# Side-chain replacements in a nanobody against a muconolactone isomerase domain

The target was a muconolactone isomerase domain-containing protein from Streptomycetaceae.

Target sequence: MRMLMTIRLDNDKASQAVSDKRLAEFMQTNLGRLQPEAAYFSTVNGQRGGFVVFDMKEPAQMPSIAEPFFQELGAEVTFTPVMVPEDIGRGLDPGYTPPS

Starting nanobody, numbered sequentially rather than by an antibody scheme: EVQLVESGGGVVQPGRSLRLSCAASGFTISDNVMHWVRQAPGKGLEWIGNINTDGSTEYNPSLKSLVTISRDDSTNTLYLQMNSLRAEDTAIYYCARLDFNTDEWTLPRYWGKGTLVTVSS

Here is the predicted structure of the unmutated complex.
Amino acid sequence: MRMLMTIRLDNDKASQAVSDKRLAEFMQTNLGRLQPEAAYFSTVNGQRGGFVVFDMKEPAQMPSIAEPFFQELGAEVTFTPVMVPEDIGRGLDPGYTPPS
Amino acid sequence: EVQLVESGGGVVQPGRSLRLSCAASGFTISDNVMHWVRQAPGKGLEWIGNINTDGSTEYNPSLKSLVTISRDDSTNTLYLQMNSLRAEDTAIYYCARLDFNTDEWTLPRYWGKGTLVTVSS
């Protein structure tokens, strides 16, 4: 299932990770596991953050994906299912049968 | 120029072991987080595991007992050891470098052409 993960980092912990020069490796490890379709980095409500689109195989992945961001960066993490235009067309097709 | 070349794939019988290699050039493997990923026929990418710059490893929980990642810094080579191979392990295996550039705020990905592993009796 295509997911949008929105990340907003705690300012103090993120600033410390930058000062310790560990933010890059943290992101390489923890985003690398996701093999993301796309990643965008910005400010999110006044804090360092980002938007990561990846394929979530099952909901049981949520704790292992989010926990490093909670523990190391004090982050707020949200997961939102998202559609591409092809999904909208397929879902509105009169012949569409939802998976059970 | 960054290059990654996977090798060591082939046809193996179920229950056997196989070691894959990833030769890197244009960068130093030990300065980067390196990943192994695979793609089974008709499936999406599956993350296998990674090795961090300090040598620590993390694995996909579903594969953790079957795989080991290591590297040889003197030959700039990454390895994937796979044990107790099953038909479902048939896939193209890739080594990957996923970079995070704090100056440009980009996430460039580098990977090779892959090596095919076929598990068949």
């Amino acid at each position: 299932m295509r997911m949008l993960m929105t990340i907003r980092l705690d300012n103090d912990k993120a600033s410390q990770a930058v000062s310790d020069k560990r933010l890059a490796e943290f992101m390489q490890t923890n985003l690398g596991r996701l093999q993301p379709e796309a990643a965008y980095f910005s400010t999110v409500n006044g804090q360092r953050g980002g938007f990561v689109v990846f394929d979530m195989k099952e909901p049981a992945q949520m704790p292992s994906i989010a926990e490093p961001f909670f523990q190391e960066l004090g982050a707020e993490v949200t997961f939102t299912p998202v559609m591409v235009p092809e999904d909208i067309g397929r879902g509105l097709d009169p012949g569409y049968t939802p998976p059970s | 120029e960054v290059q990654l070349v996977e090798s060591g794939g082939g046809v193996v019988q179920p229950g056997r072991s196989l070691r894959l290699s990833c030769a890197a050039s244009g960068f130093t493997i030990s300065d980067n987080v390196m990943h192994w990923v695979r793609q089974a026929p008709g499936k999406g990418l599956e993350w296998i595991g990674n090795i961090n710059t300090d040598g620590s490893t993390e694995y996909n929980p579903s594969l953790k007992s079957l795989v080991t990642i290591s590297r040889d810094d003197s030959t700039n080579t990454l390895y994937l050891q796979m044990n107790s191979l099953r038909a479902e392990d048939t896939a193209i295996y890739y080594c990957a470098r996923l970079d995070f550039n704090t100056d440009e705020w980009t996430l460039p990905r580098y990977w090779g052409k892959g090596t095919l592993v076929t598990v068949s009796s």

All structures and binding outcomes described here were predicted by computation, and none came from an assay.

## Contacts across the three CDRs

The first round combined L98→V, D99→R and R109→K in the binder's CDR3. The variant was predicted to be a worse binder than the starting design. Originally, L98 had rested against target L31 and G32, D99 had hydrogen-bonded to target Q28, and R109 had bonded to the backbone of target P36. Shortening the leucine or disturbing either polar contact could have been responsible, but the variant could not be placed reliably on the target.

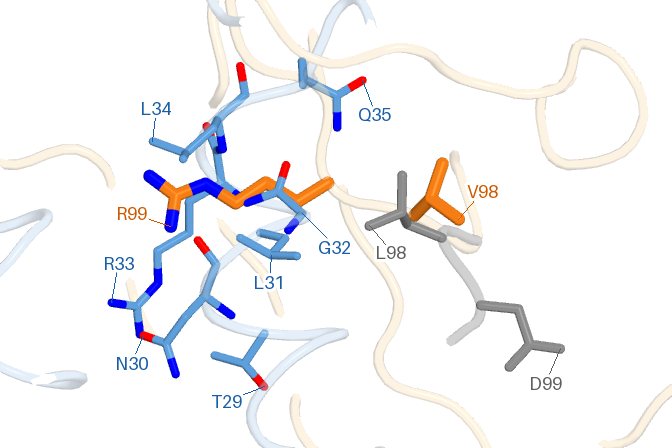
L98→V and D99→R, overlaid on the earlier pose near target L31, G32 and Q35, with old side chains in gray, new ones in orange and target residues in blue. Dashes in these pictures mark polar contacts in a single prediction; some don't hold up in repeat predictions, and the text doesn't count them.

The next round examined H35→Y in CDR1 with N52→Y and T53→H in CDR2. Predicted binding was greatly diminished. In the starting design, binder H35 hydrogen-bonded to the backbone of target Q28, N52 to target T29, and T53 to target E25, all along one helical stretch. Larger rings may have crowded this surface, although no dependable model of the complex emerged.

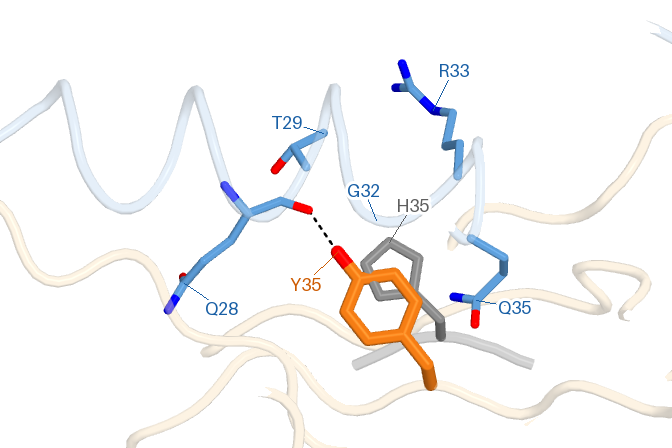
Binder H35→Y among target Q28, T29, G32 and R33.

Given H35→Y alone, the nanobody was expected to bind far worse than the best design so far. Besides making its hydrogen bond, the histidine lay against target T29 and G32. A glycine lets a partner approach the helix backbone closely, and the longer tyrosine plausibly could not keep the same bond at that spacing. Its own contacts remained uncertain.

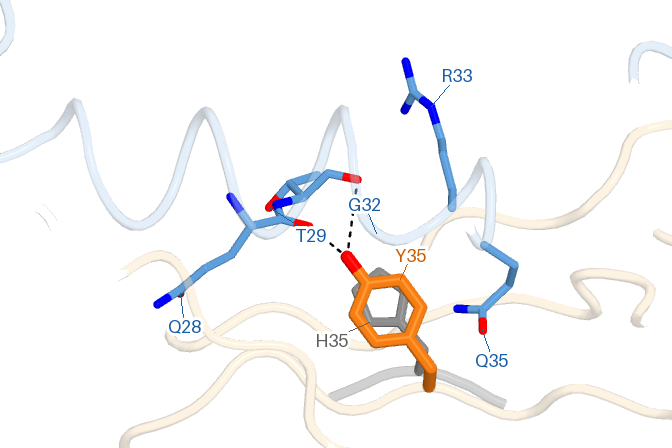
The single replacement H35→Y beside target Q28, T29 and G32.

The complex bearing V33→I, E58→R and F100→Y, one in each CDR, was predicted to be much looser. Binder V33 had contacted target E25, Q28 and T29, E58 had formed a salt bridge with target R33, and F100 had occupied a hydrophobic patch of target A24, M27 and F41. Setting an arginine opposite an arginine was one likely liability, and adding a hydroxyl near that patch was another. The effects could not be separated, and the variant's position was unresolved.

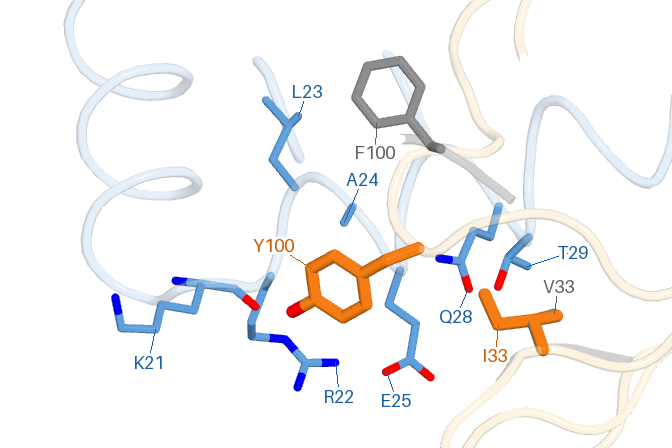
F100→Y and V33→I, superimposed on the earlier pose near target L23, A24, E25, Q28 and T29.

## CDR1 and its neighbours along the target helix

With V33→F alone, computed affinity was far lower than that of the best design so far. The valine sat close enough to the helix for its backbone to hydrogen-bond to target Q28. A phenyl ring might have forced the two chains apart, though there was no trustworthy structure to confirm this.

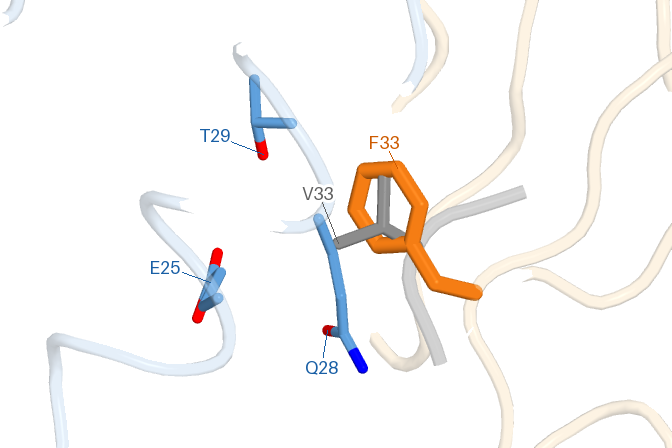
Binder V33→F facing target E25, Q28 and T29.

The H35→T variant was modelled as a much worse binder, with no well-defined placement. Threonine can form hydrogen bonds, but it was probably too short to reach the backbone of target Q28 or to cover G32. Since both a larger and a smaller polar residue had fared badly, the position appeared to depend on the particular reach and shape of histidine.

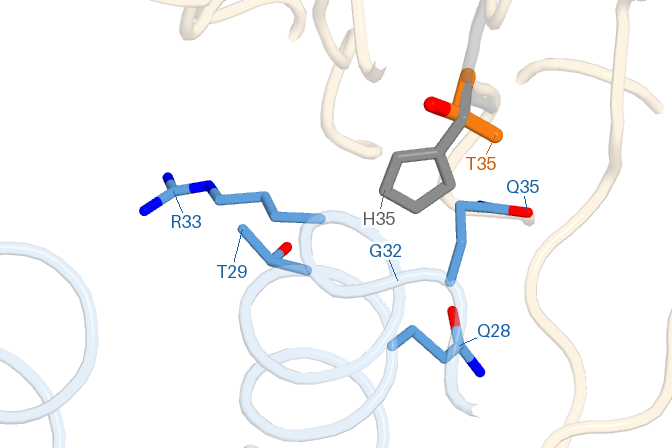
H35→T, laid onto the earlier pose beside target Q28, T29 and G32.

Another round tested V33→Q, T53→K and E58→Q, which together diminished predicted binding. Lysine might have seemed a natural partner for target E25, but binder T53 already fitted against that glutamate and hydrogen-bonded to it. Glutamine at binder position 58 also lacked the charge for a salt bridge with target R33. These remained possible explanations only, as the new contacts could not be established.

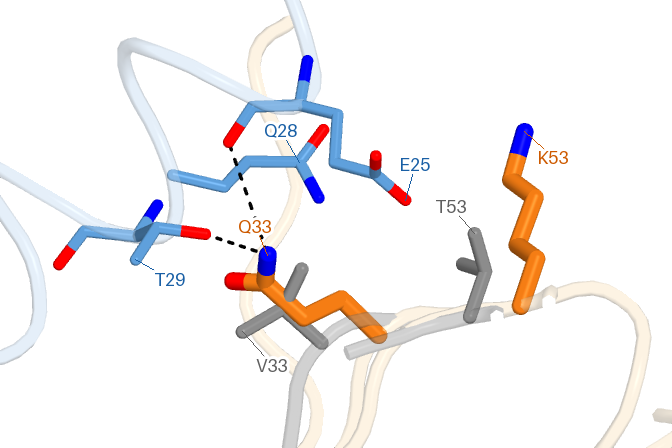
Binder V33→Q and T53→K near target E25, Q28 and T29.

When given V33→H, the nanobody was predicted to bind far more weakly and found no convincing orientation. Histidine offered hydrogen-bonding groups to the polar target residues E25, Q28 and T29, yet it shared the fate of phenylalanine. This suggested that compact shape mattered more here than matching polarity.

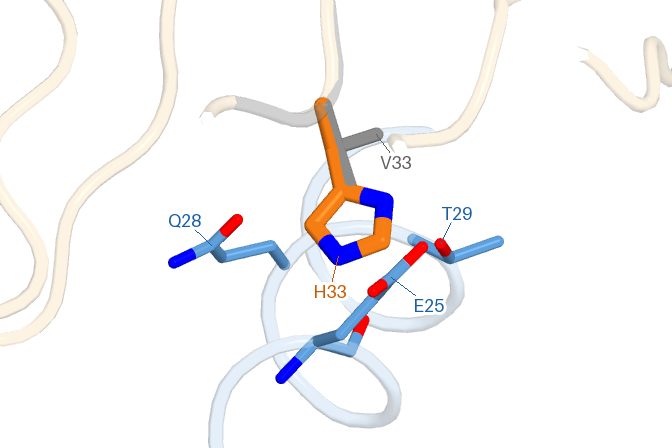
V33→H, overlaid on the earlier pose with target E25, Q28 and T29.

With H35→Q, T53→H and D99→N, the modelled complex was much looser than that of the best design so far. All the new side chains could still form hydrogen bonds, but such bonds depend on distance and direction. The original ones to target Q28 and E25 may therefore have been lost, although the geometry was too uncertain to tell.

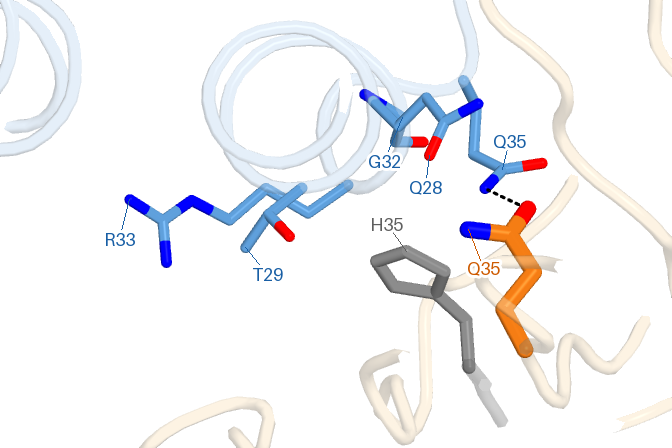
Binder H35→Q beside target Q28, T29, G32 and R33.

## Hydrophobic packing by CDR3 and CDR1

The variant carrying H35→Y, F100→L and W105→L had a far lower predicted affinity and no reliable binding mode. Binder F100 and W105 had both leaned on target F41, a strand residue, and leucines would have offered it less surface. However, H35→Y had been very damaging alone, so this round said little about the need for either aromatic ring.

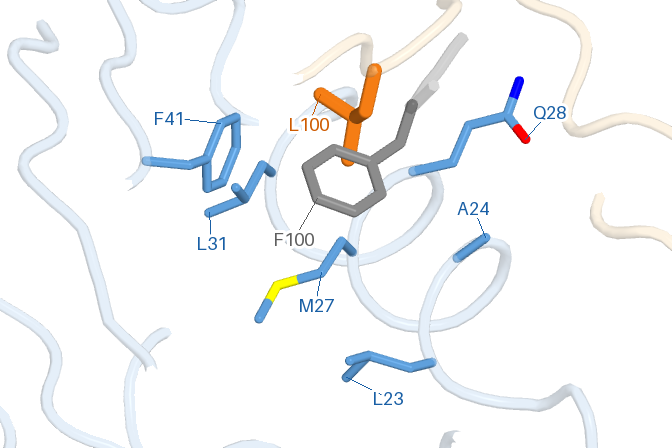
Binder F100→L near target L23, A24, M27 and F41.

Combining T53→A, L98→V and F100→Y gave what was computed to be a much worse binder. Alanine removed the hydroxyl that bonded to target E25, valine shortened the reach toward target L31 and G32, and tyrosine brought a polar group to the patch around target M27 and F41. Any of these could have contributed, and no credible structure distinguished them.

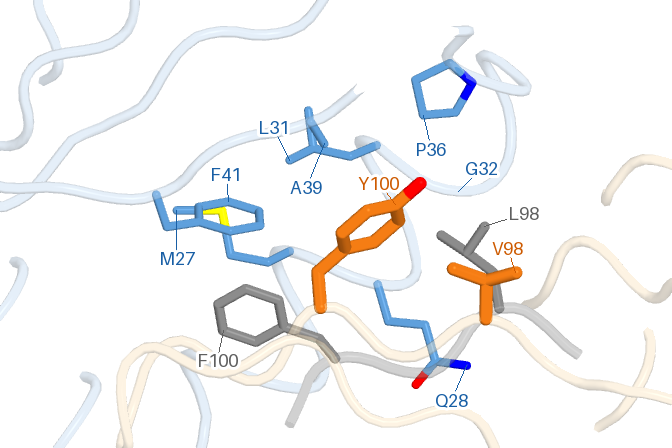
Binder F100→Y and L98→V with target M27, L31, G32 and F41.

V33→A was then examined alone, and it sharply reduced predicted binding. Crowding could not readily explain this result, since alanine is smaller than valine. Although the variant's placement was unclear, the likeliest reading was that the binder needed enough side chain here to press against target E25 and Q28.

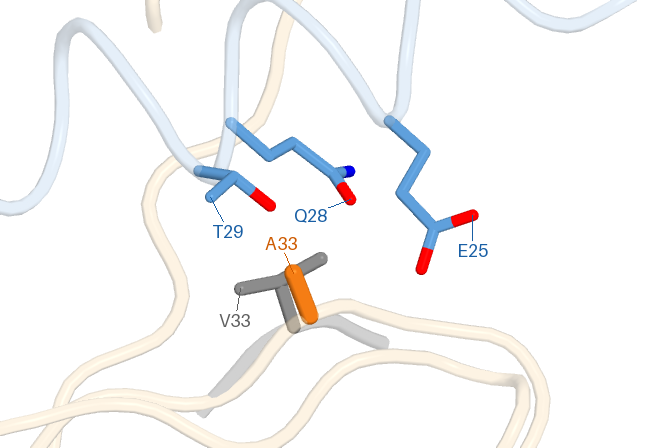
Binder V33→A opposite target E25, Q28 and T29.

Given L98→Y, the nanobody was expected to bind better, and this variant became the best design so far. Whereas leucine had touched target L31 and G32, tyrosine gave up L31, kept G32 and extended to Q35 and P36 in the adjoining loop. Binder H35 gained contact with target R33, and framework L45 with target Q35. The hydrogen bonds from binder D99 to target Q28 and from binder R109 to target P36 disappeared. The broad ring's coverage of the helix end and loop apparently outweighed those losses.

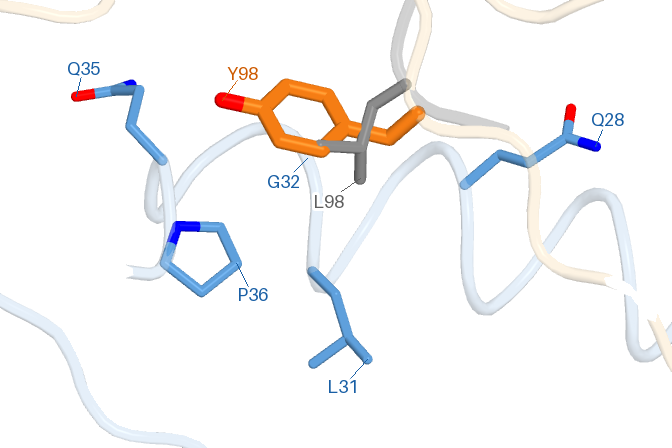
Binder L98→Y beside target L31, G32, Q35 and P36.

## The interface rim and the helix face

The next round added N52→K, D99→Y and P108→K to the Y98 design. The complex was predicted to be far tighter, and all three replacements were carried forward in the best design so far. Binder K52 only grazed target E25 and T29, losing the asparagine's hydrogen bond to T29. Y99, like the aspartate before it, scarcely reached target Q28, and binder position 108 had no persistent target contact before or after.

Elsewhere, binder F100 gained packing against target Q28, and W105 against target L9. Binder V33, H35 and L45 lost contact with target T29, R33 and Q35, respectively. The direct contacts of the new residues did not explain so large a gain. CDR3 may have settled differently, or the lysine may have attracted target E25, but no single replacement could be credited.

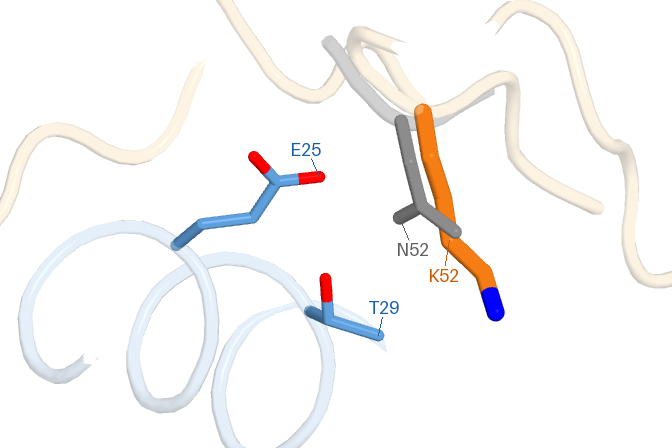
Binder N52→K near target E25 and T29.

With H35→W, E58→D and Y99→F, computed affinity fell far below that of the best design so far. Binder D58 kept the salt bridge to target R33, and F99 remained at the fringe of target Q28. Tryptophan lay against target T29, G32 and R33 but lacked the histidine's bond to the Q28 backbone. Binder T53 also lost its backbone hydrogen bond to target E25, and F100 its contact with target L23. Earlier results at binder position 35 made the bulky tryptophan the leading suspect, although it was not tested alone.

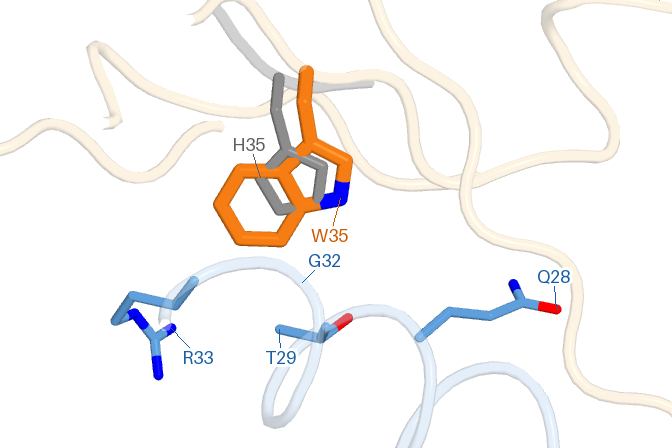
Binder H35→W with target Q28, T29, G32 and R33.

The R109→T variant was predicted to be about as good a binder as the best design so far, and it was not retained. By this stage the arginine merely brushed target Q35 and P36, and threonine made no lasting contact. Binder H35 picked up target T29 and W111 picked up target Q35, while F100 lost its packing on target Q28. The arginine thus seemed dispensable in this background.

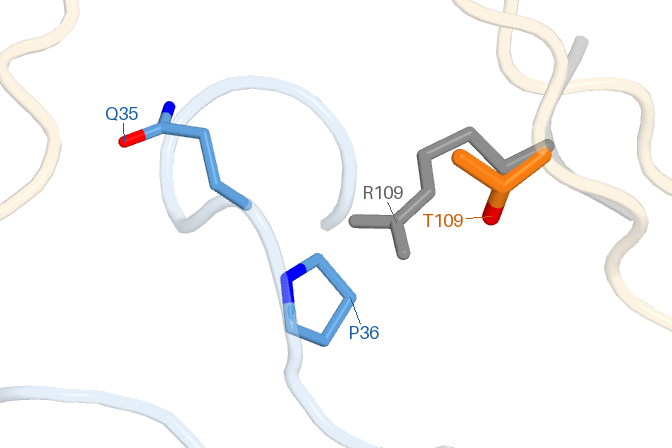
Binder R109→T near target Q35 and P36.

V33→P was examined next. Predicted binding was essentially unaffected, and valine was kept. Proline contacted target E25 and Q28 just as valine did, while binder H35 gained contact with target T29, and Y98 with target Q28. Proline is nonpolar and close to valine in size, which may explain why it was tolerated when alanine, histidine and phenylalanine were not. Those had been tried in the starting design, however, so the comparison was imperfect.

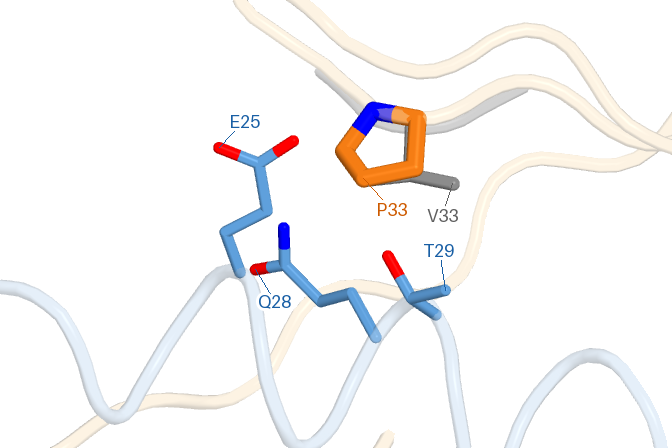
Binder V33→P alongside target E25, Q28 and T29.

## The interface as a whole

The best design overall carried N52→K, L98→Y, D99→Y and P108→K. It was predicted to bind far better than the starting nanobody, and its interface was modelled with moderate confidence.

Final sequence: EVQLVESGGGVVQPGRSLRLSCAASGFTISDNVMHWVRQAPGKGLEWIGNIKTDGSTEYNPSLKSLVTISRDDSTNTLYLQMNSLRAEDTAIYYCARYYFNTDEWTLKRYWGKGTLVTVSS

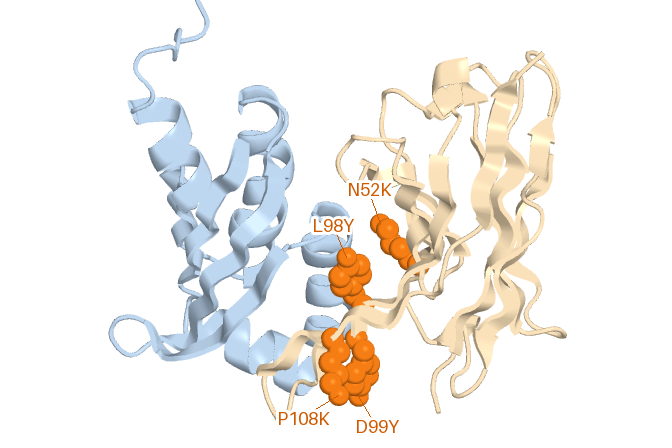
The whole final complex, with the target in pale blue, the binder in pale orange and the side chains that differ from the start as orange spheres.

Along the target helix, the predictions favored a close fit. This meant a compact nonpolar residue, valine or proline, at binder position 33, and histidine at 35 to bond to the backbone of target Q28. The best design also kept T53 against target E25 and an acid at 58 opposite target R33, though neither position was varied alone. Framework V37 and W47 rested on target Q35 and R33, respectively.

In CDR3, the predictions favored tyrosine over leucine at 98, spanning target G32, Q35 and P36. The large hydrophobic binder residues F100, W105 and L107 gathered around target F41, with T102 against target L23 and A24. Binder K52, Y99 and K108 were favored as a set despite little direct contact, while position 109 tolerated threonine. The changes most clearly disfavored were aromatic rings or alanine at binder position 33 and every tested departure from H35. Charge reversal at 58 and replacement of F100 also appeared best avoided, on the weaker evidence of combined replacements.